# Mutations in a minibinder against exonuclease SbcC

The target was exonuclease SbcC from Thermohalobacteraceae, possibly a single domain of it.

Target sequence: MFSKDYSIDIDYSILLKNKVPLLVQDNTWKQLFRNVNDKNLITCKEQLESLLKEQEFTNKDLRALKIKKKKLMDKILEISHQANSEKKNERLDILQECKQRLLEMNDELDELTFKTETLPKKIREANFQLLKATIKYAYKELRTKQKNLTSVTQEIESLKNELRGLIEQKHDYEESINLTYKFLHGILGSKEMERLDNNLL

Starting binder, 73 residues: SMSLQEEIDLLASQILIIAEIDEDDDDSDGQTDEEFRARLAQRKINREEVLSARNVEEARRLAREIRRRIRAR

Predicted starting complex, target first:
């Protein structure tokens, strides 16, 4: 009998070599483990889901901000090509506003870009931790099921032996009853037997 | 002392140059987080340099020098 409390020693590179999927998005993993009530598994699952949500929002924000920057660039080009000298003060004021917005957007773009470049590594690590938690839970379940299978198999064999004994008893009683009636029929005949059955059974 | 039109031209040139430089300085090739932060810091320095230009000709000269440095990496 082997019983061990495991830290799972799996090389991190196996995620890349075997193309391990994002477990929370894998249909087989979801079917087997999504609703499992194991604290370590739940914690690792939630950590991965949180990082995936952060990545989705960061990518969405990055795309939206790039569109706003392009629109701002188009506005700057339009203003710079205007030839109306009567509005030079207004044009300069608008361009200063555009400059300030561009610098703010660039700072925001820099932060979002940093997040998009660092999140994949964090996600891979979180998926690896979930993989380890999944394997640990799966083997714990297998050990429990193997023990229960052995116990049930032993009980089945015990009940089979008991059933065999009861079947033998049933057959012996049926034989004895039939032989008794055959004897009584031979001595008494059908009419007297019927009369006695009505009085005595 | 600059005319108002010269101020408009300089400011528009500086803004457009910064956007073009930012587009050219986009690449990451497996750098550490520290290297990535240093690159972002250099990007801010480059933007300040362009904004310090006194005229359009100087802004374009700085832009060419900055782009040369980015491509040499």

All structures and binding effects described here were predicted, and none was measured.

## L to F at position 11

Mutating L to F at position 11, in the binder's first helix, was predicted to impair binding severely. L11 had rested against the target's L95, Q96 and K99. The mutant could not be placed reliably on the target, so its contacts were unknown, but the rigid aromatic ring may have been too large for the space. The starting sequence remained the working design.

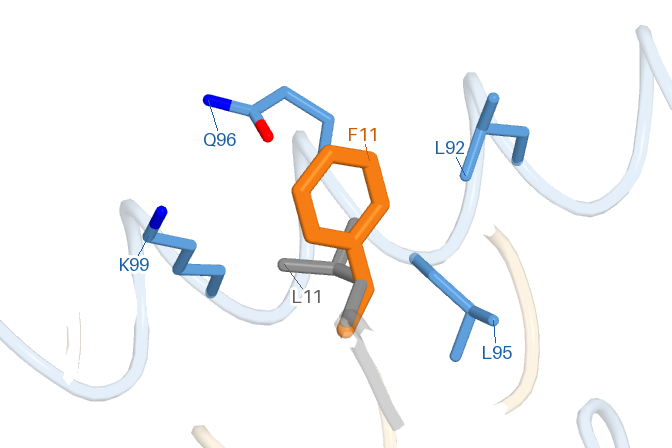
L to F at position 11, with the old side chain in gray, the new one in orange and target residues L92, L95, Q96 and K99 in blue. Dashes in these pictures mark polar contacts in a single prediction; the text counts only contacts that most of the models share.

## E to T at position 20

With E to T at position 20, also in the first helix, computed binding went up sharply. E20 had made no lasting contact, and T20 only grazed the target's M73. Elsewhere, binder I15 gained packing against target L95, and binder I18 against target L102 and L103. Binder L16 lost contact with M73, while binder D22 gave up its salt bridge to target K69 and its hydrogen bond to target N106.

Threonine's own contact hardly explained so large a gain. Removing a charge beside a hydrophobic surface may have let the helix settle more favorably. This became the working design.

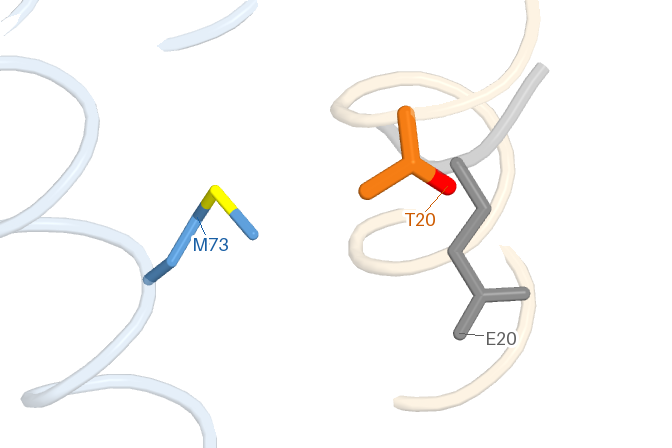
E to T at position 20, shown with target M73.

## K to H at position 44

In the second helix, K to H at position 44 left predicted binding about the same. Lysine had only brushed the target's D107 and D110, whereas histidine formed a hydrogen bond to D107. Binder L16 regained target M73, and binder I18 lost target L103. An exposed hydrogen bond competes with water, which may explain why this one added little. K44 was kept.

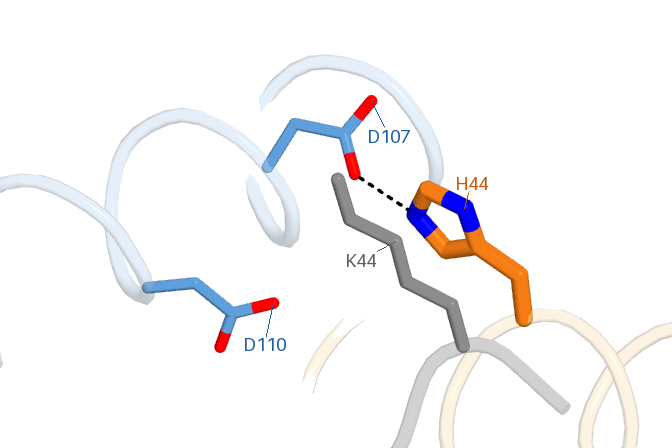
K to H at position 44, with target D107 and D110.

## E to Q at position 7

The design with E to Q at position 7 performed like the working design in silico. Both side chains lay against the target's L92, suggesting that this first-helix contact depended on their similar shape more than on charge. The mutation was not carried forward.

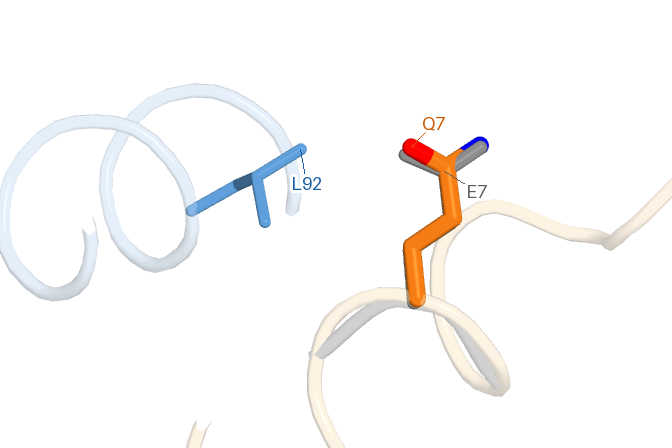
E to Q at position 7, beside target L92.

## V to I at position 50

Changing V to I at position 50 was computed to be neutral. Neither residue made a persistent target contact from this site in the second helix, so the extra carbon presumably had nothing to add. Packing of binder L11 on target K99 and binder I18 on target L103 disappeared without evident cost. V50 stayed.

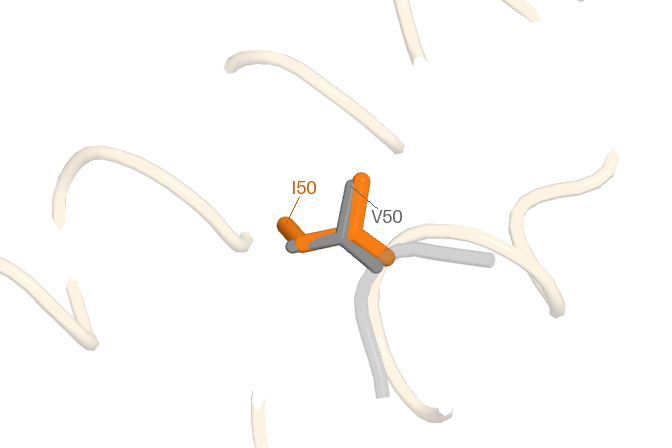
V to I at position 50, with no target residue near enough to be drawn.

## Q to T at position 31

Computed binding hardly moved with Q to T at position 31, in the loop between the first two helices. Glutamine had made glancing contact with the target's K121, and the shorter threonine had no regular partner. Binder L11 and I18 again lost target K99 and L103, respectively. The position appeared peripheral, and Q31 was retained.

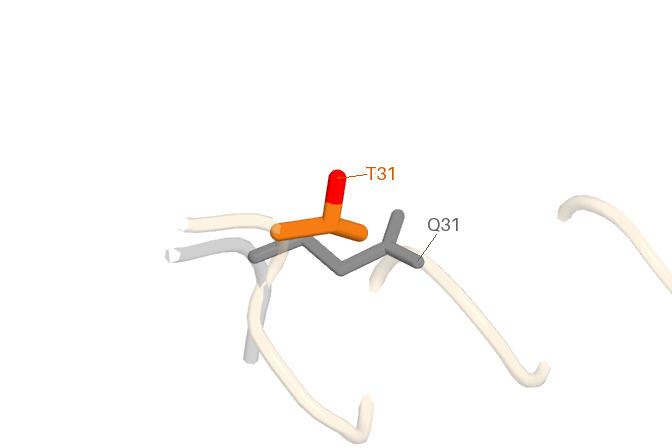
Q to T at position 31, with no target residue within drawing range.

## D to E at position 27

Another loop mutation, D to E at position 27, had no clear predicted effect. Aspartate had sat near the target's E117, which is also negative. The longer glutamate packed against target T113 and E117 but kept the like charges close, and the same L11 and I18 contacts were lost as in the previous design. The working design kept D27.

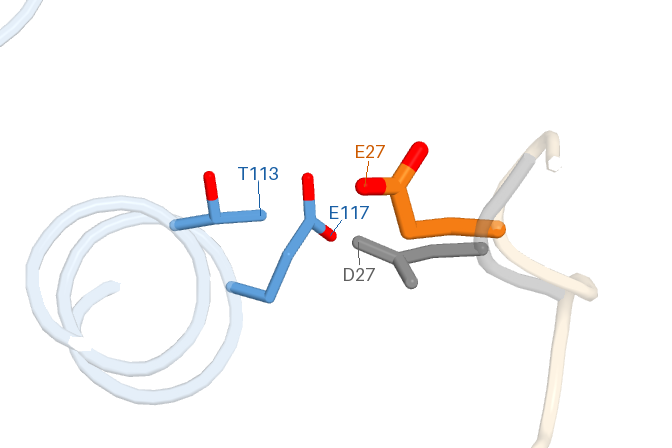
D to E at position 27, with target T113 and E117.

## R to K at position 37

R to K at position 37, in the second helix, made little difference in silico. Lysine leaned on the target's F114 as arginine had, although binder E7 lost touch with target L92. Either long side chain could apparently cover the ring. The mutation was set aside.

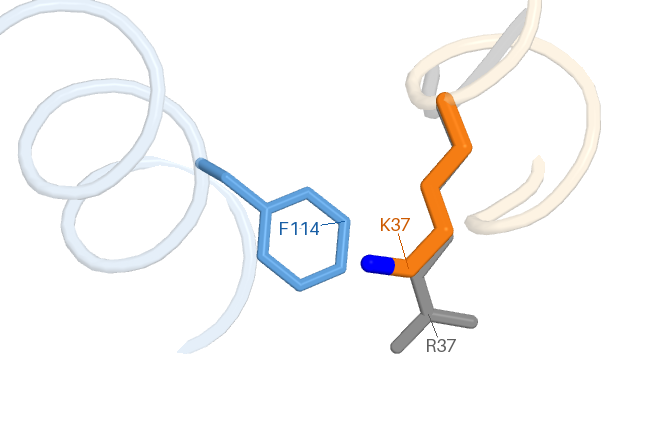
R to K at position 37, next to target F114.

## I to W at position 18

The design carrying I to W at position 18 underperformed in silico by a wide margin. From the first helix, isoleucine had contacted the target's L102 and L103. Tryptophan kept these and reached target N106, and binder L16 regained target M73. However, binder L11 lost target K99, and binder L51 lost target L103.

The bulky indole may have disturbed how both helices sat on the target, though the contact changes alone did not account for the size of the drop. I18 was kept.

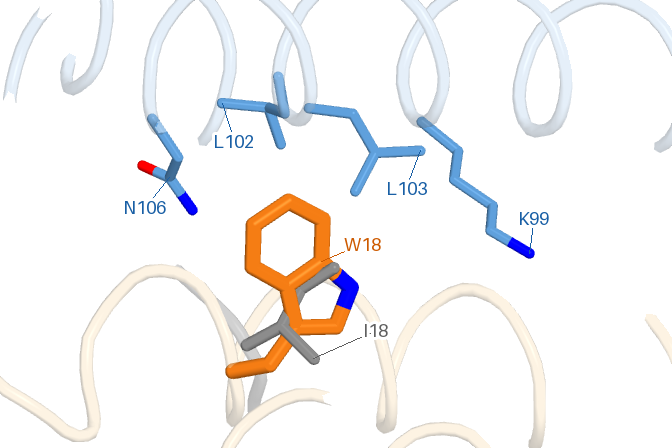
I to W at position 18, with target K99, L102, L103 and N106.

## L to Y at position 40

Predicted binding held steady after L to Y at position 40, in the second helix. Leucine had packed against the target's D110 and F114. Tyrosine stayed on F114 and exchanged the D110 contact for a hydrogen bond to target E117, perhaps an even trade. L40 remained.

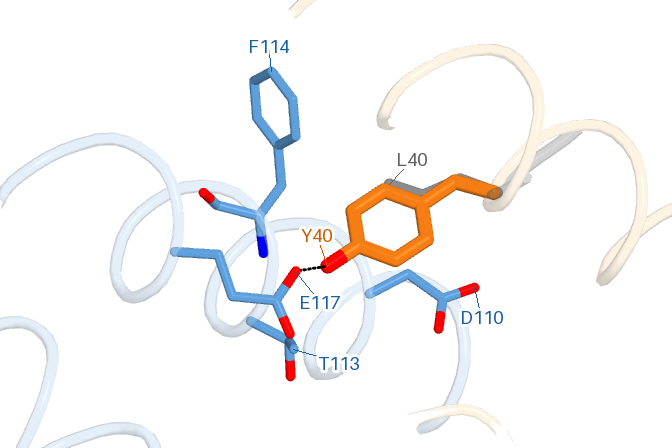
L to Y at position 40, with target D110, T113, F114 and E117.

## I to W at position 15

Mutating I to W at position 15 was computed to be strongly unfavorable. This first-helix isoleucine had nestled among the target's I76, L95 and K99. No trustworthy bound arrangement emerged for the mutant, so crowding could only be inferred. That reading fit positions 11 and 18, where aromatic replacements on the same helix had also fared poorly. I15 stayed.

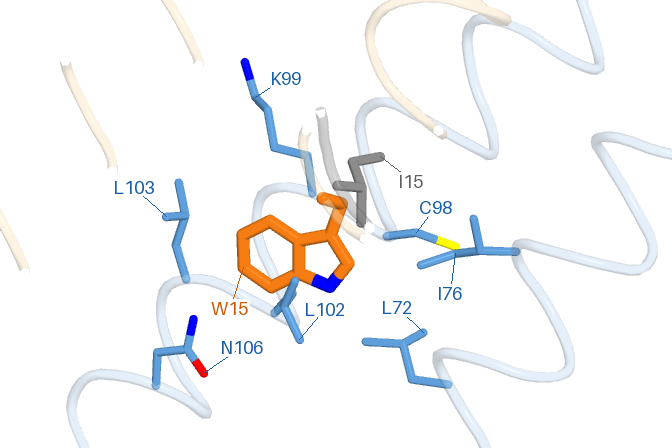
I to W at position 15, with the variant overlaid on the earlier design's pose among target L72, I76, C98, K99, L102, L103 and N106.

## F to H at position 36

F to H at position 36, in the second helix, roughly matched the working design in silico. Phenylalanine had lain against the target's T113, F114 and E117. Histidine lost T113 but kept the others and formed a hydrogen bond to E117. Binder L16 picked up target M73, while binder L11 lost target K99. The polar contact may have offset the reduced packing, and the mutation was not adopted.

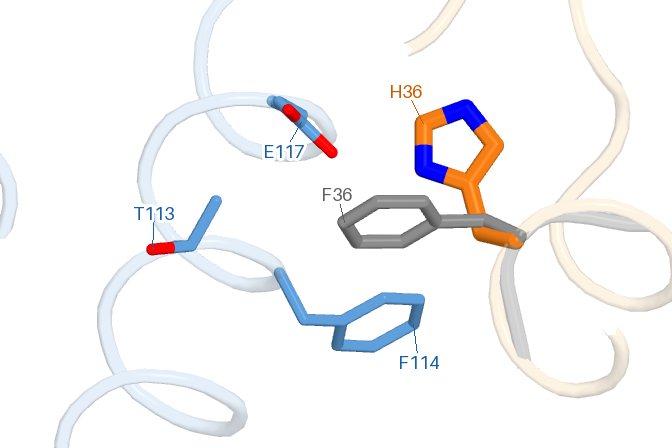
F to H at position 36, with target T113, F114 and E117.

## F to R at position 36

F to R at position 36 was predicted to improve binding. Arginine gave up phenylalanine's contact with target T113, packed along target F114, E117 and T118, and formed a salt bridge with E117. Binder R39 also gained a salt bridge to E117, while binder I18 lost target L103 and binder L40 lost target D110.

Arginine combines a long nonpolar stem with a charged tip, a plausible match for an aromatic ring next to a carboxylate. Since histidine's hydrogen bond had brought no gain, charge and reach probably mattered. This design, carrying T20 and R36, became the working design.

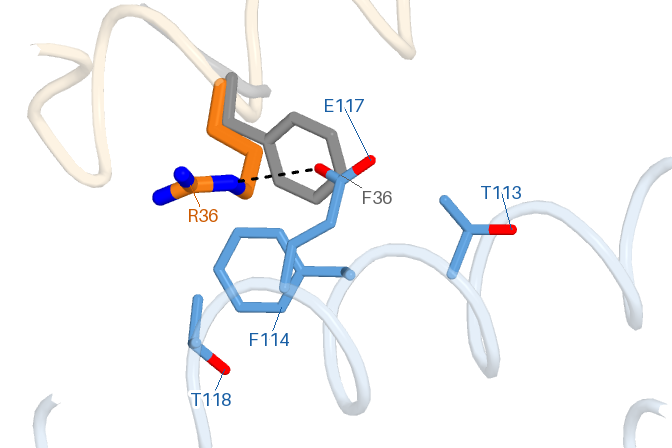
F to R at position 36, with target T113, F114, E117 and T118.

## D to G at position 27

With D to G at position 27, computed binding was essentially unchanged. Aspartate had rested against the target's E117 despite their like charges. Glycine removed that pairing and made a backbone hydrogen bond to E117. Together with the glutamate result, this suggested that repulsion in this loop cost little, or that glycine's flexibility offset the relief. D27 was retained.

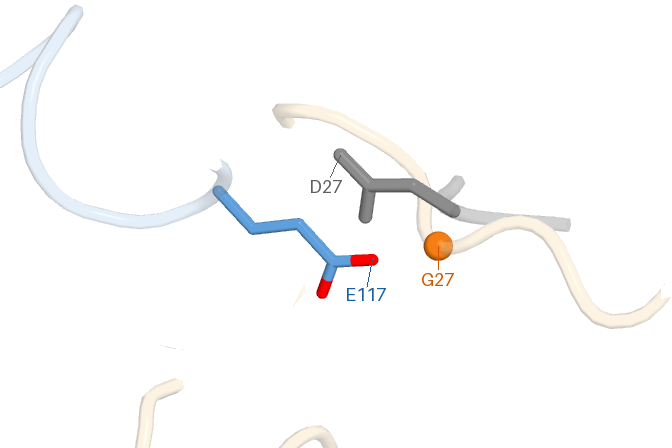
D to G at position 27, beside target E117.

## R to Y at position 36

Computed binding went down with R to Y at position 36. Tyrosine packed against target F114 and hydrogen bonded to the target backbone at D110 and F114, but arginine's salt bridge to E117 and packing on E117 and T118 were gone. Binder R39 lost its own bridge to E117, and binder R37 and L40 both left F114, with L40 returning to D110. This supported the inference that positive charge suited the position, and R36 was kept.

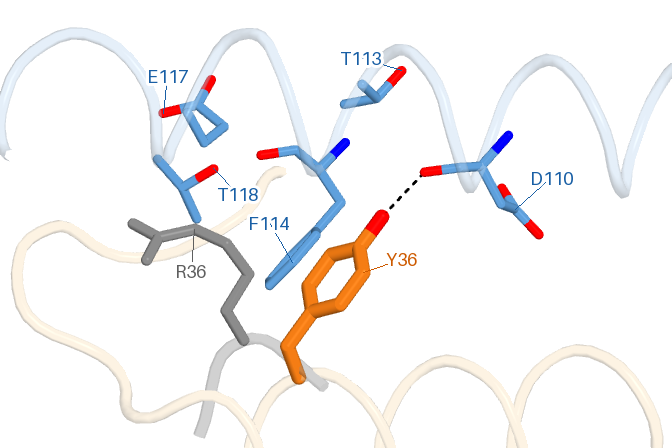
R to Y at position 36, with target D110, T113, F114, E117 and T118.

## The design with E to T at position 20 and F to R at position 36

The best design overall carried these two mutations. It far outperformed the starting design in silico, and its interface was predicted with confidence.

Final sequence: SMSLQEEIDLLASQILIIATIDEDDDDSDGQTDEERRARLAQRKINREEVLSARNVEEARRLAREIRRRIRAR

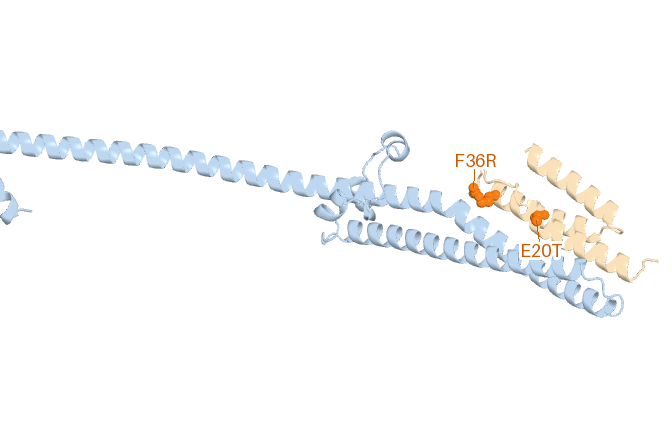
The whole final complex, with the target in pale blue, the binder in pale orange and the side chains that differ from the start as orange spheres.

## What the predictions favored

On the binder's first helix, the predictions favored an aliphatic face. L4, I8, L11, I15, L16, I18 and A19 covered a target surface that included M73, I76, L77, K88, L92, L95 and L102. At its edge, position 20 did much better with small, uncharged threonine than with glutamate.

On the second helix, they favored positive charge alongside packing. Binder R36 and R39 paired with target E117, and binder R43 and R47 with target D110. Binder R36, R37 and L40 covered target F114, while binder L51 met target K99 and L103. Arginine was the best residue tried at position 36, whereas the roles of unmutated positions rested on modelled contacts alone.

The mutations tried at positions 7, 27, 31, 37, 40, 44 and 50 were tolerated without benefit, even when they added a hydrogen bond. The predictions argued against glutamate at position 20, against giving up arginine at position 36, and against bulky aromatic side chains at positions 11, 15 and 18.